Mutations in a minibinder designed against a DUF2808 domain-containing protein

The target is a DUF2808 domain-containing protein from Leptolyngbyaceae.

Target sequence: MLLQAQPAETQTKTPIQAEQKDAPLPPLPANCRPLPLVGGDGSAVTKTASVPGMRVPIPGPLPSIGVRNNWNTDWFVPSGQAFRTYRVVFMPHSDAEYSVNMTLKYPDESIDQFYRERGRRFTANKVVVIDTSPRTDLQPFQVNTNIGGLQSVGARYTVAVAGCL

Starting binder sequence: MSQEQLDIIAEAVKKKLDKRLPLPEGAELIVEPEPEGEEYYLVIRIRSKDGELKHKLKIEPNFDEEDFEDLE

Folding the sequences together gives this model.
């Protein structure tokens, strides 16, 4: 998948009015390991927040149908690793109001929502770093971010997750 | 899923977004179905004088409520 090429080509198609470049993510501390994306390559992803998803009522006996937004991103936590902390690095590239949720997912089906903001204004290219500690008796198998909201449609951001020893 | 069903879905999505999405003045919202093999997508475009935002979103069986906004 060539997700990085699409965002760059999109920016090229509107170059006259671009005022600022997307700031790169800061380097990770030496004790941190980037986590791999689920369904993608590498650890960092740049997204433009889509319109919200919705359920679509269809008359008749058909099952419920949904249209999923692009607001969720997942990272694998490799088995056999006992990270002391998980670090989410969120870089907005637009001055916008984002709704943000961050969650650790555990193999016993428990979850830990360790960060939640509803409609918080973030500043373009001002990085946000959120650290969390997992349970002492179990490591998560995934980290999730949900970054979007009605006021963030079209807002661009980069996000990555690391495990730190 | 038939083309007729896909058109109904696309129209319903467009109506919900037209009511709730804060669009720039003069922007146009276009919602079109796009089947790919056994999977179905909606292509959503917001065209304005400043450019075009485009997303291709999958039509799937119902998800957890956390994946959706209630737009009525």
């Amino acid at each position: 998948m060539l997700l990085q090429a699409q965002p760059a080509e999109t920016q090229t198609k509107t170059p006259i009015q671009a005022e600022q470049k997307d700031a790169p993510l800061p380097p990770l501390p030496a004790n941190c390991r980037p986590l791999p994306l689920v369904g993608g390559d590498g650890s960092a992803v740049t997204k433009t927040a889509s319109v919200p998803g919705m359920r679509v009522p269809i008359p008749g006996p058909l099952p419920s149908i949904g249209v999923r937004n692009n607001w969720n991103t997942d990272w694998f936590v490799p088995s056999g690793q006992a990270f002391r902390t998980y670090r989410v690095v969120f870089m907005p590239h637009s001055d916008a109001e984002y709704s943000v949720n961050m969650t650790l997912k555990y193999p016993d089906e428990s979850i830990d929502q360790f960060y939640r903001e509803r409609g918080r204004r973030f500043t373009a290219n001002k990085v946000v770093v959120i650290d969390t500690s997992p349970r002492t008796d179990l490591q998560p198998f995934q980290v999730n971010t949900n970054i979007g909201g009605l006021q963030s449609v079209g807002a661009r951001y980069t996000v990555a997750v690391a495990g730190c020893l | 899923m038939s083309q007729e069903q896909l058109d109904i879905i696309a129209e319903a999505v467009k109506k919900k977004l037209d009511k709730r999405l804060p669009l720039p003045e003069g922007a146009e919202l276009i919602v079109e179905p796009e089947p790919e093999g056994e999977e179905y997508y909606l292509v959503i475009r917001i065209r304005s004088k400043d450019g075009e935002l485009k997303h291709k979103l999958k039509i799937e069986p119902n998800f957890d409520e956390e994946d959706f906004e209630d737009l009525e």

Every structure and every effect on binding described here is a model's prediction, plausible but not measured.

Round 1 tests Gln5→Arg in the binder's helix, where the glutamine rests against Leu62 in a target loop. Binding is predicted to stay about the same, and the starting design remains the best design so far. The arginine only grazes the target's Ile58, Pro59 and Leu62. These nonpolar residues offer no partner for a positive charge, which may be why the longer side chain adds nothing.

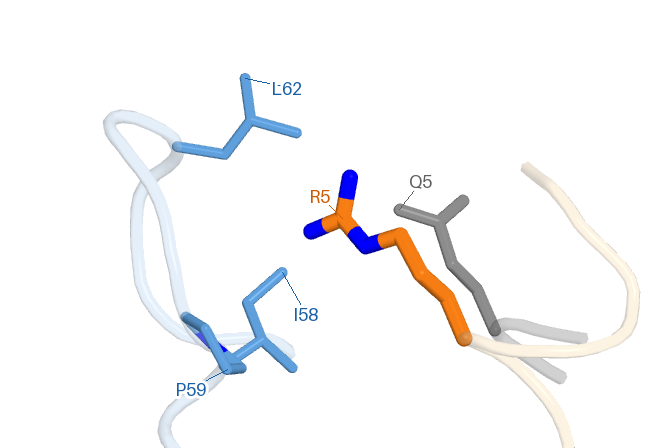
Gln5→Arg beside target Ile58, Pro59 and Leu62, with the old side chain in gray, the new one in orange and target residues in blue. The close-ups each come from a single predicted structure, whose polar contacts are dashed; only those that persist from model to model count as bonds in the text.

Round 2 makes Leu53→Gly in the binder's third strand, removing a side chain that lies against target Val153 and Gly154. The mutation is computed to be roughly neutral and is not kept. Glycine makes no lasting contact with the target. Elsewhere, binder Leu57 gains contact with target Val51, while binder His55 loses its hydrogen bond to the backbone of target Thr48 and binder Leu71 leaves target Leu150. The leucine at position 53 appears to be dispensable.

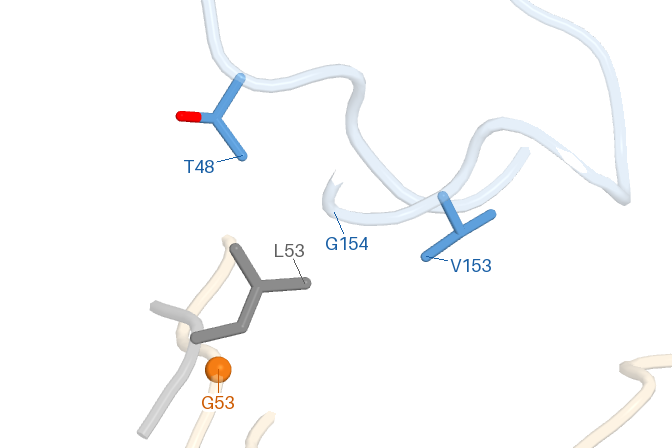
Leu53→Gly, shown with target Thr48, Val153 and Gly154.

In round 3 the mutation is His55→Ile, on the same strand. The histidine touches target Thr48 and Ser50 and hydrogen-bonds to the Thr48 backbone. Predicted binding hardly changes, so histidine stays. Isoleucine retains the contact with Ser50 but cannot form the hydrogen bond, and binder Leu71 again parts from target Leu150. A sizable nonpolar side chain can apparently make up for the polar interaction.

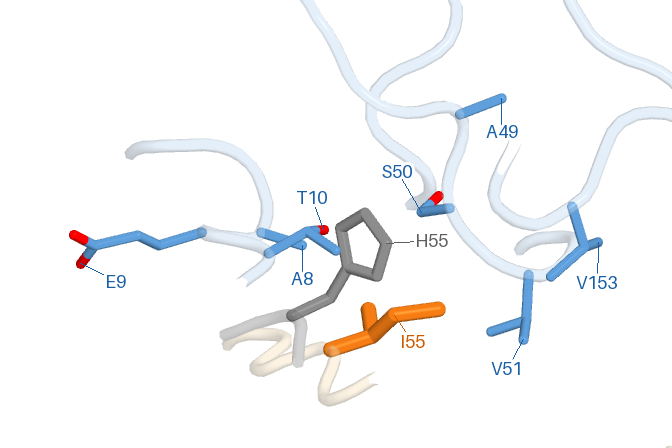
His55→Ile, with target residues including Ala49, Ser50, Val51 and Val153.

Round 4 introduces Phe68→Asn in the binder's C-terminal loop, where the ring lies across target Gly53, Met54, Arg55, Gly66 and Val67. This is predicted to weaken binding and is discarded. The model cannot place the mutant reliably, so its contacts are unknown. A small polar amide is probably a poor substitute for the broad ring that covers this patch in the starting design.

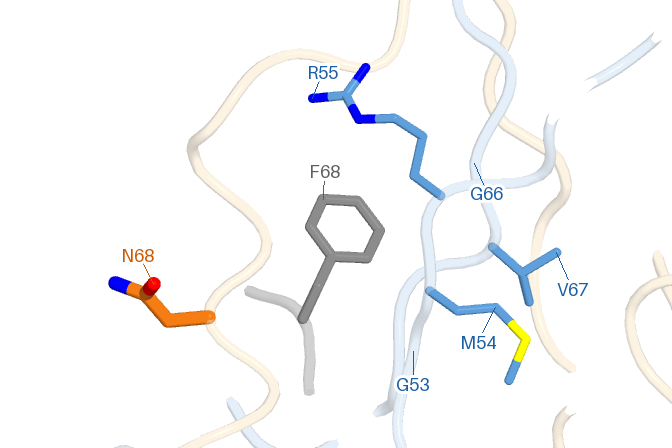
Phe68→Asn, shown with target Gly53, Met54, Arg55, Gly66 and Val67.

Round 5 tries Asn62→Lys, just past the third strand. The asparagine touches target Arg55, and its backbone hydrogen-bonds to that of target Ser64. No appreciable change in binding is predicted, and the mutation is set aside. Lysine has no persistent target contact, and binder Leu71 loses target Leu150. However, binder Ile8 reaches target Pro59 and binder His55 bonds to the backbone of target Ala49, so small adjustments may offset the losses.

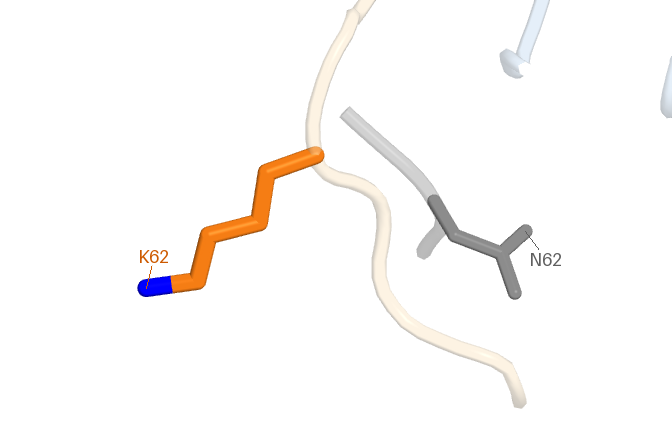
Asn62→Lys, with the old binder laid onto the new pose and no target residue near enough to draw.

Round 6 examines Ile44→Met in the binder's second strand, at a residue that sits against target Val51. The mutant is predicted to bind more weakly, and isoleucine is retained. No trustworthy pose emerges to explain the result. Both residues are hydrophobic, so shape may matter: the branched isoleucine suits a strand and may support the fit around Val51 better than a long, flexible methionine.

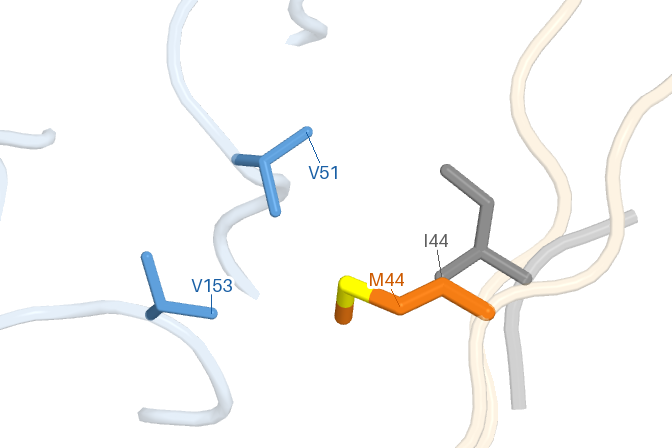
Ile44→Met near target Val51 and Val153.

Round 7 makes Phe63→Trp in the C-terminal loop, where the phenylalanine only brushes target Arg68. The computed effect on binding is negligible, and the starting design stands. Tryptophan lies against target Gly66, while the contact between binder Leu71 and target Leu150 disappears. There seems to be room for a larger ring, but little to gain from it.

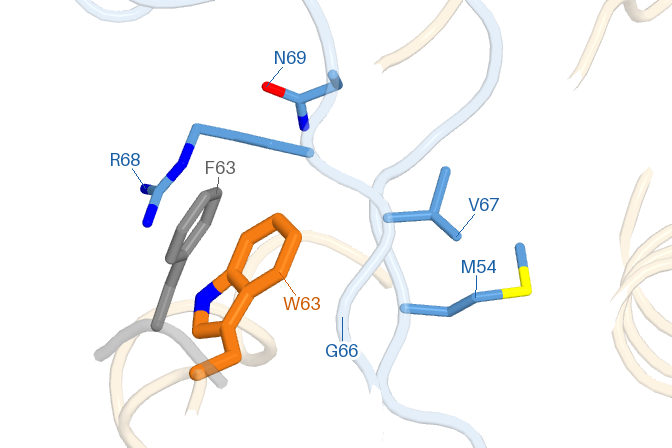
Phe63→Trp, shown with target Met54, Gly66, Val67, Arg68 and Asn69.

Round 8 tests His55→Ala, at the binder residue that touches target Thr48 and Ser50 and bonds to the Thr48 backbone. The mutation is computed to be unfavorable and is dropped. The pose is too uncertain to read, but round 3 offers a comparison. Isoleucine also lacks the hydrogen bond and is tolerated, so the likelier problem with alanine is lost bulk.

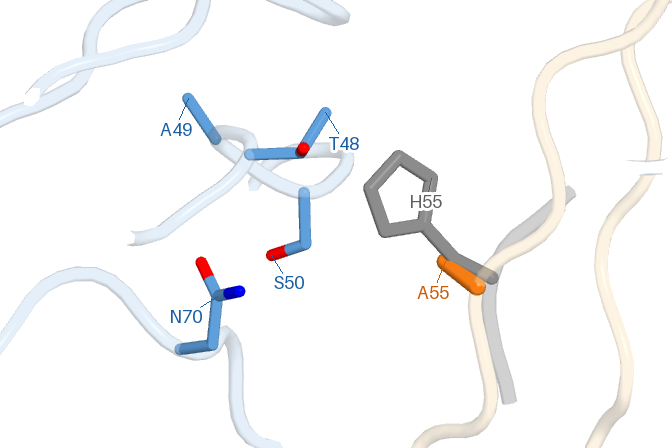
His55→Ala beside target Thr48, Ala49, Ser50 and Asn70.

Round 9 combines His55→Ile, Lys58→Arg and Ile59→Tyr in the third strand. Binder His55 meets target Thr48 and Ser50, binder Lys58 pairs backbone to backbone with target Arg68, and binder Ile59 touches target Ile65. Together the mutations are predicted to diminish binding, and none is kept. The complex has no dependable pose. Since His55→Ile alone is neutral, suspicion falls on the other mutations or on the combination. Tyrosine might crowd Ile65, or arginine might sit poorly near Arg68, but this round cannot separate them.

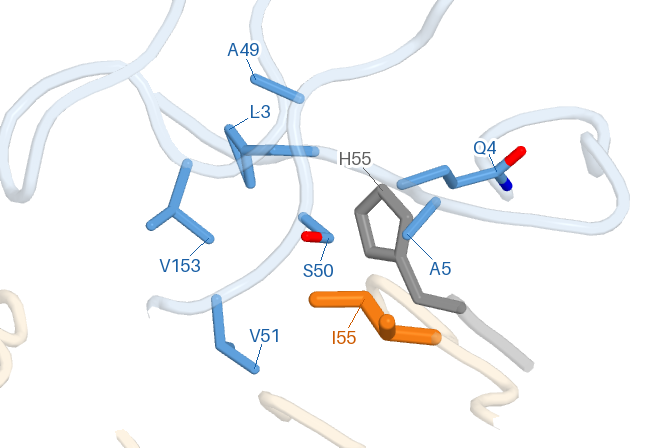
His55→Ile in the combined mutant, with target residues including Ala49, Ser50, Val51 and Val153.

Round 10 introduces Val13→Phe in the helix, where the valine touches only target Met54. This is predicted to boost binding greatly, and the mutant becomes the best design so far. The ring keeps Met54 and also reaches target Val51, Val56 and Val67. It probably fills a hydrophobic hollow that valine is too short to occupy, burying nonpolar surface from several parts of the target chain at once.

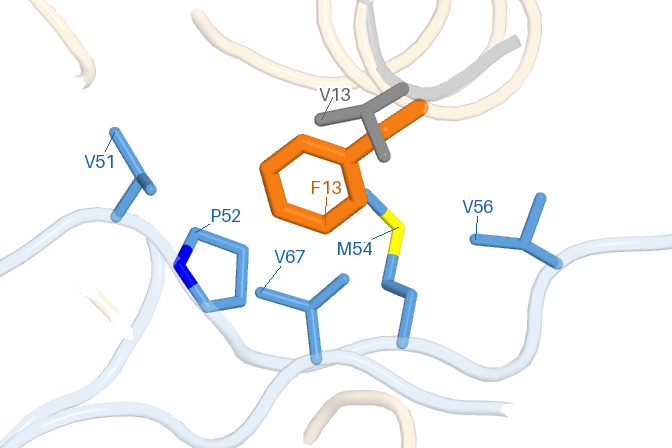
Val13→Phe among target Val51, Pro52, Met54, Val56 and Val67.

Round 11 adds His55→Phe to that design, in which the histidine touches target Thr48 and Ser50 and hydrogen-bonds to the Thr48 backbone and to target Asn70. The new variant is predicted to bind more tightly, and Phe55 is carried forward with Phe13. The ring gives up the hydrogen bonds and lies against target Ala49, Ser50, Val51 and Val153, while binder Phe63 gains contact with target Arg55. With alanine unfavorable and isoleucine neutral in the starting design, position 55 seems to reward surface coverage more than hydrogen bonding.

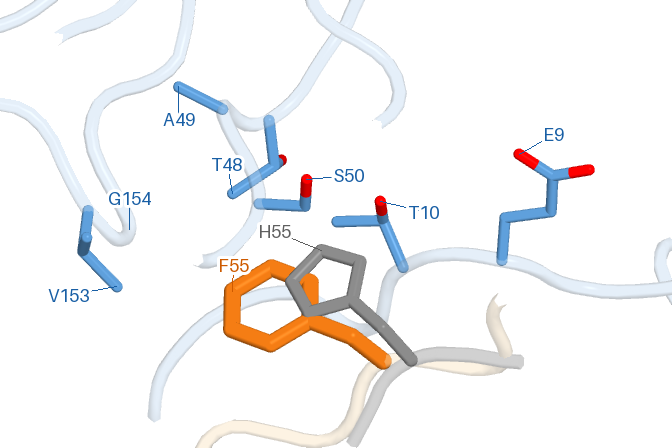
His55→Phe, with target residues including Thr48, Ala49, Ser50 and Val153.

Round 12 tries Arg20→Ser at the end of the helix, where arginine skims target Met54 and Leu150. Binding is predicted to be essentially unchanged, and the mutation is not adopted. Serine has only a faint contact with Leu150, and binder Phe63 loses its contact with target Arg55. The long charged side chain probably contributes little at this edge of the interface.

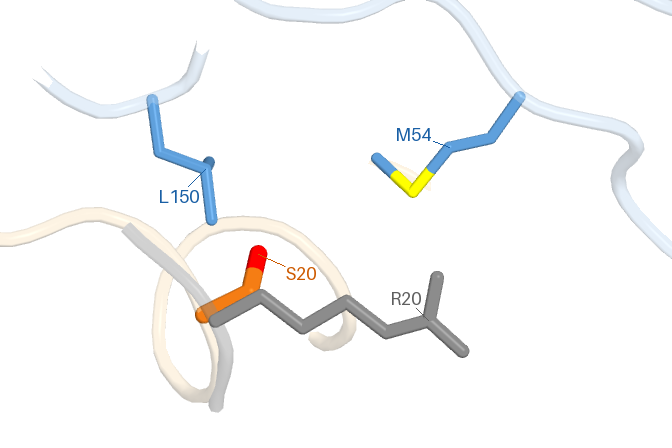
Arg20→Ser near target Met54 and Leu150.

In round 13, Glu65→Asp shortens a binder loop residue that forms a salt bridge with target Arg55. The change is computed to be about neutral, so glutamate remains. Aspartate forms a salt bridge with target Arg68 instead, and its backbone hydrogen-bonds to Arg55. In the helix, binder Ile8 and Ala12 pick up target Pro59 and Val56, respectively. Exchanging one arginine partner for another plausibly leaves the balance even.

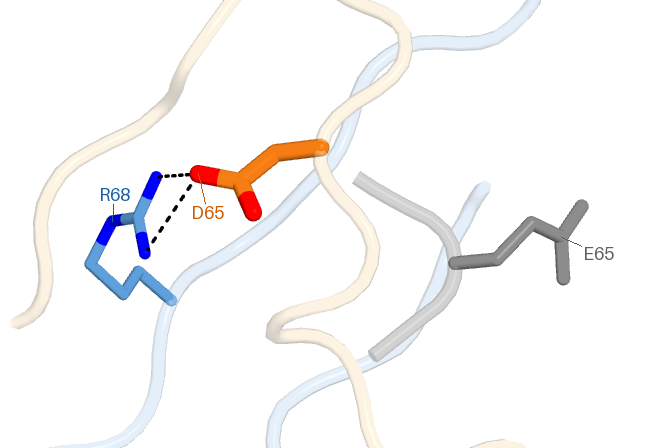
Glu65→Asp with target Arg68, the old binder laid onto the new pose.

Round 14 makes Arg20→Lys, at the binder residue that lightly touches target Met54 and Leu150. Predicted binding is much as before, and arginine is kept. Lysine just reaches Leu150, and binder Ala12 gains contact with target Val56. Arginine, lysine and serine all fare alike, suggesting that neither length nor positive charge matters much here.

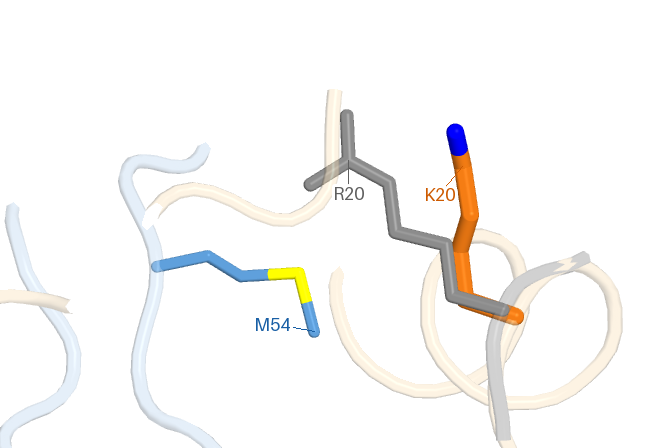
Arg20→Lys beside target Met54.

Round 15 combines Leu17→Asp, Leu53→Glu and Glu72→Asn. Binder Leu17, in the helix, nestles against target Val51, Pro52 and Met54. Binder Leu53 touches target Gly154, and the backbone of the terminal Glu72 hydrogen-bonds to target Arg118. The set is predicted to weaken binding severely and is rejected. Asp17 and Asn72 hold no lasting target contacts, and Glu53 scarcely reaches Gly154. Binder Leu21 now meets target Val51, but binder Phe13 loses target Val56 and binder Lys16 loses its hydrogen bond to the backbone of target Arg55. The cost of placing a charge against the hydrophobic patch makes Asp17 the likeliest cause, although no variant isolates it.

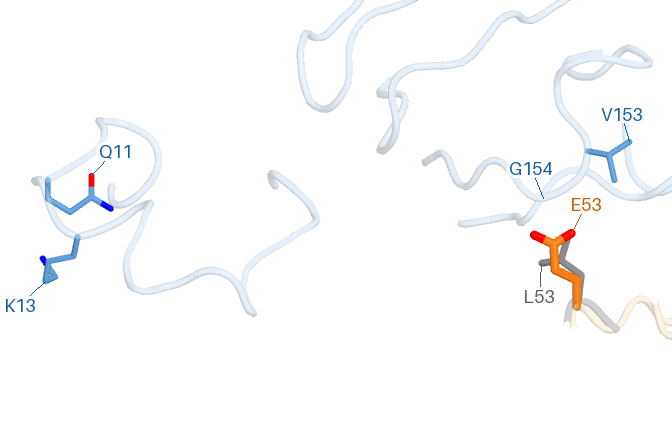
Leu53→Glu in the combined mutant, shown with target Gln11, Lys13, Val153 and Gly154.

Round 16 tests Phe63→Met. In the best design so far, this phenylalanine touches target Arg55, Ile65, Gly66 and Arg68, and its backbone bonds to that of target Ser64. The mutation is predicted to leave binding about level and is not retained. Methionine keeps only the contact with Arg68. The contacts do not explain why so much can be lost at so little cost.

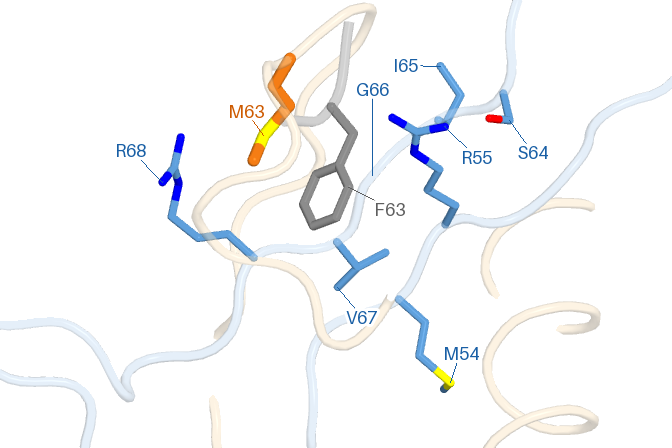
Phe63→Met, shown with target Met54, Arg55 and Ser64 through Arg68.

Round 17 brings together Glu39→Met, Pro61→His and Phe68→Arg. Binder Glu39, in the second strand, has no regular target contact, and binder Pro61, at the end of the third, grazes target Ser64 and Ile65. Binder Phe68 by now touches only target Met54. The combination is predicted to strengthen binding, and all three mutations enter the best design so far. His61 settles against Ile65, whereas Met39 and Arg68 of the binder make no sustained contact with the target. Replacing proline may help the strand end fit, but no single mutation can be credited. The contrast with round 4 may reflect the smaller role of Phe68 once Phe13 also covers Met54 and Val67.

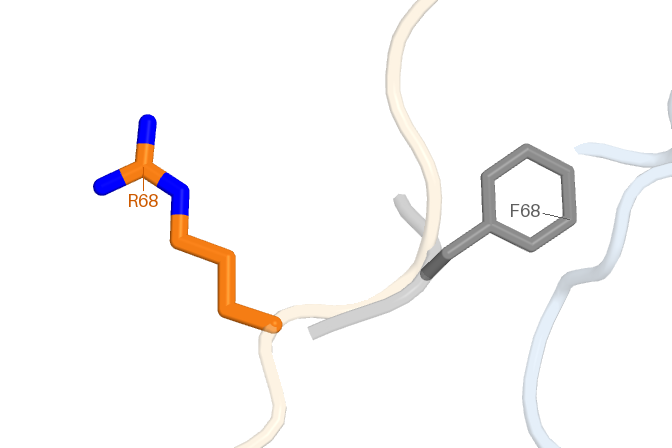
Phe68→Arg in the combined mutant, with the old binder laid onto the new pose and no target residue close enough to draw.

Round 18 makes Lys54→Glu in the third strand, where lysine touches target Gln11. Little or no effect on binding is predicted, and lysine stays. Glutamate has no consistent target contact. That a charge reversal is tolerated suggests the contact with Gln11 is incidental.

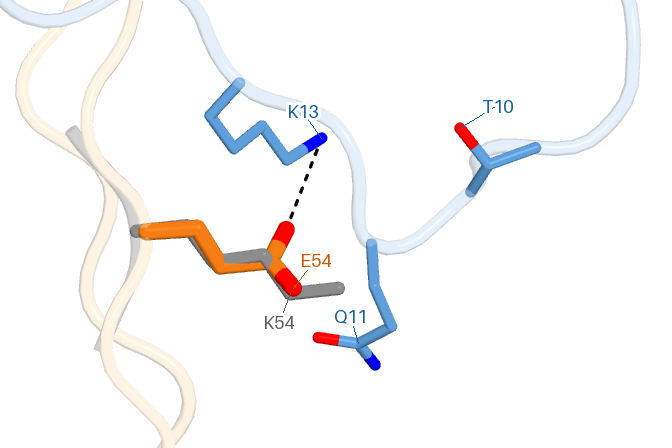
Lys54→Glu near target Thr10, Gln11 and Lys13.

The best design overall comes from round 17 and carries Val13→Phe, Glu39→Met, His55→Phe, Pro61→His and Phe68→Arg. It is predicted to bind far more tightly than the starting design, and its interface is modelled with confidence.

Final binder sequence: MSQEQLDIIAEAFKKKLDKRLPLPEGAELIVEPEPEGEMYYLVIRIRSKDGELKFKLKIEHNFDEEDREDLE

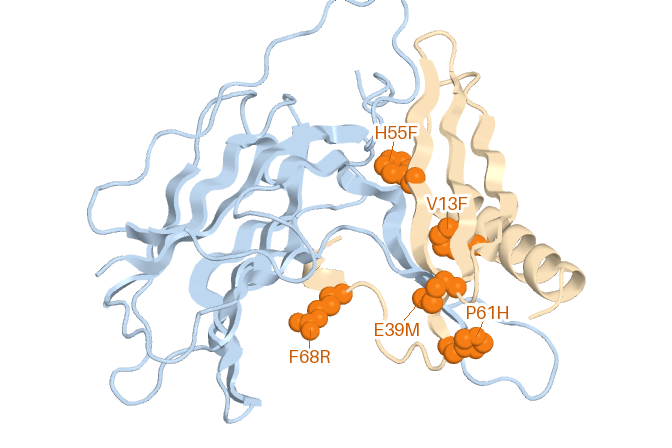
The whole final complex, with the target in pale blue, the binder in pale orange and side chains that differ from the start as orange spheres.

For this target, the predictions chiefly favor hydrophobic coverage of the surface around its Val51, Met54, Val56 and Val67. On the binder, they favor a large aromatic residue at position 13 to fill that hollow and another at position 55 to cover target Ala49 to Val51 and Val153. Binder Leu17 and the branched Ile44 flank target Val51 and appear worth keeping. The modelled interface also relies on strand pairing, with the backbones of binder Lys58, Glu60 and Asn62 bonding to target Arg68, Gly66 and Ser64, respectively. Beside them, binder His61 meets target Ile65, and binder Phe63 covers much of the patch first held by Phe68.

Binder positions 5, 20, 53, 54, 62, 63 and 65 tolerate the single substitutions tried, with no predicted gain. The predictions argue against a very small residue at 55, methionine at 44, and asparagine at 68 while that position still covers the target. Less certainly, because they are tested only in combination, they also disfavor a charge at 17 and the pairing of arginine at 58 with tyrosine at 59.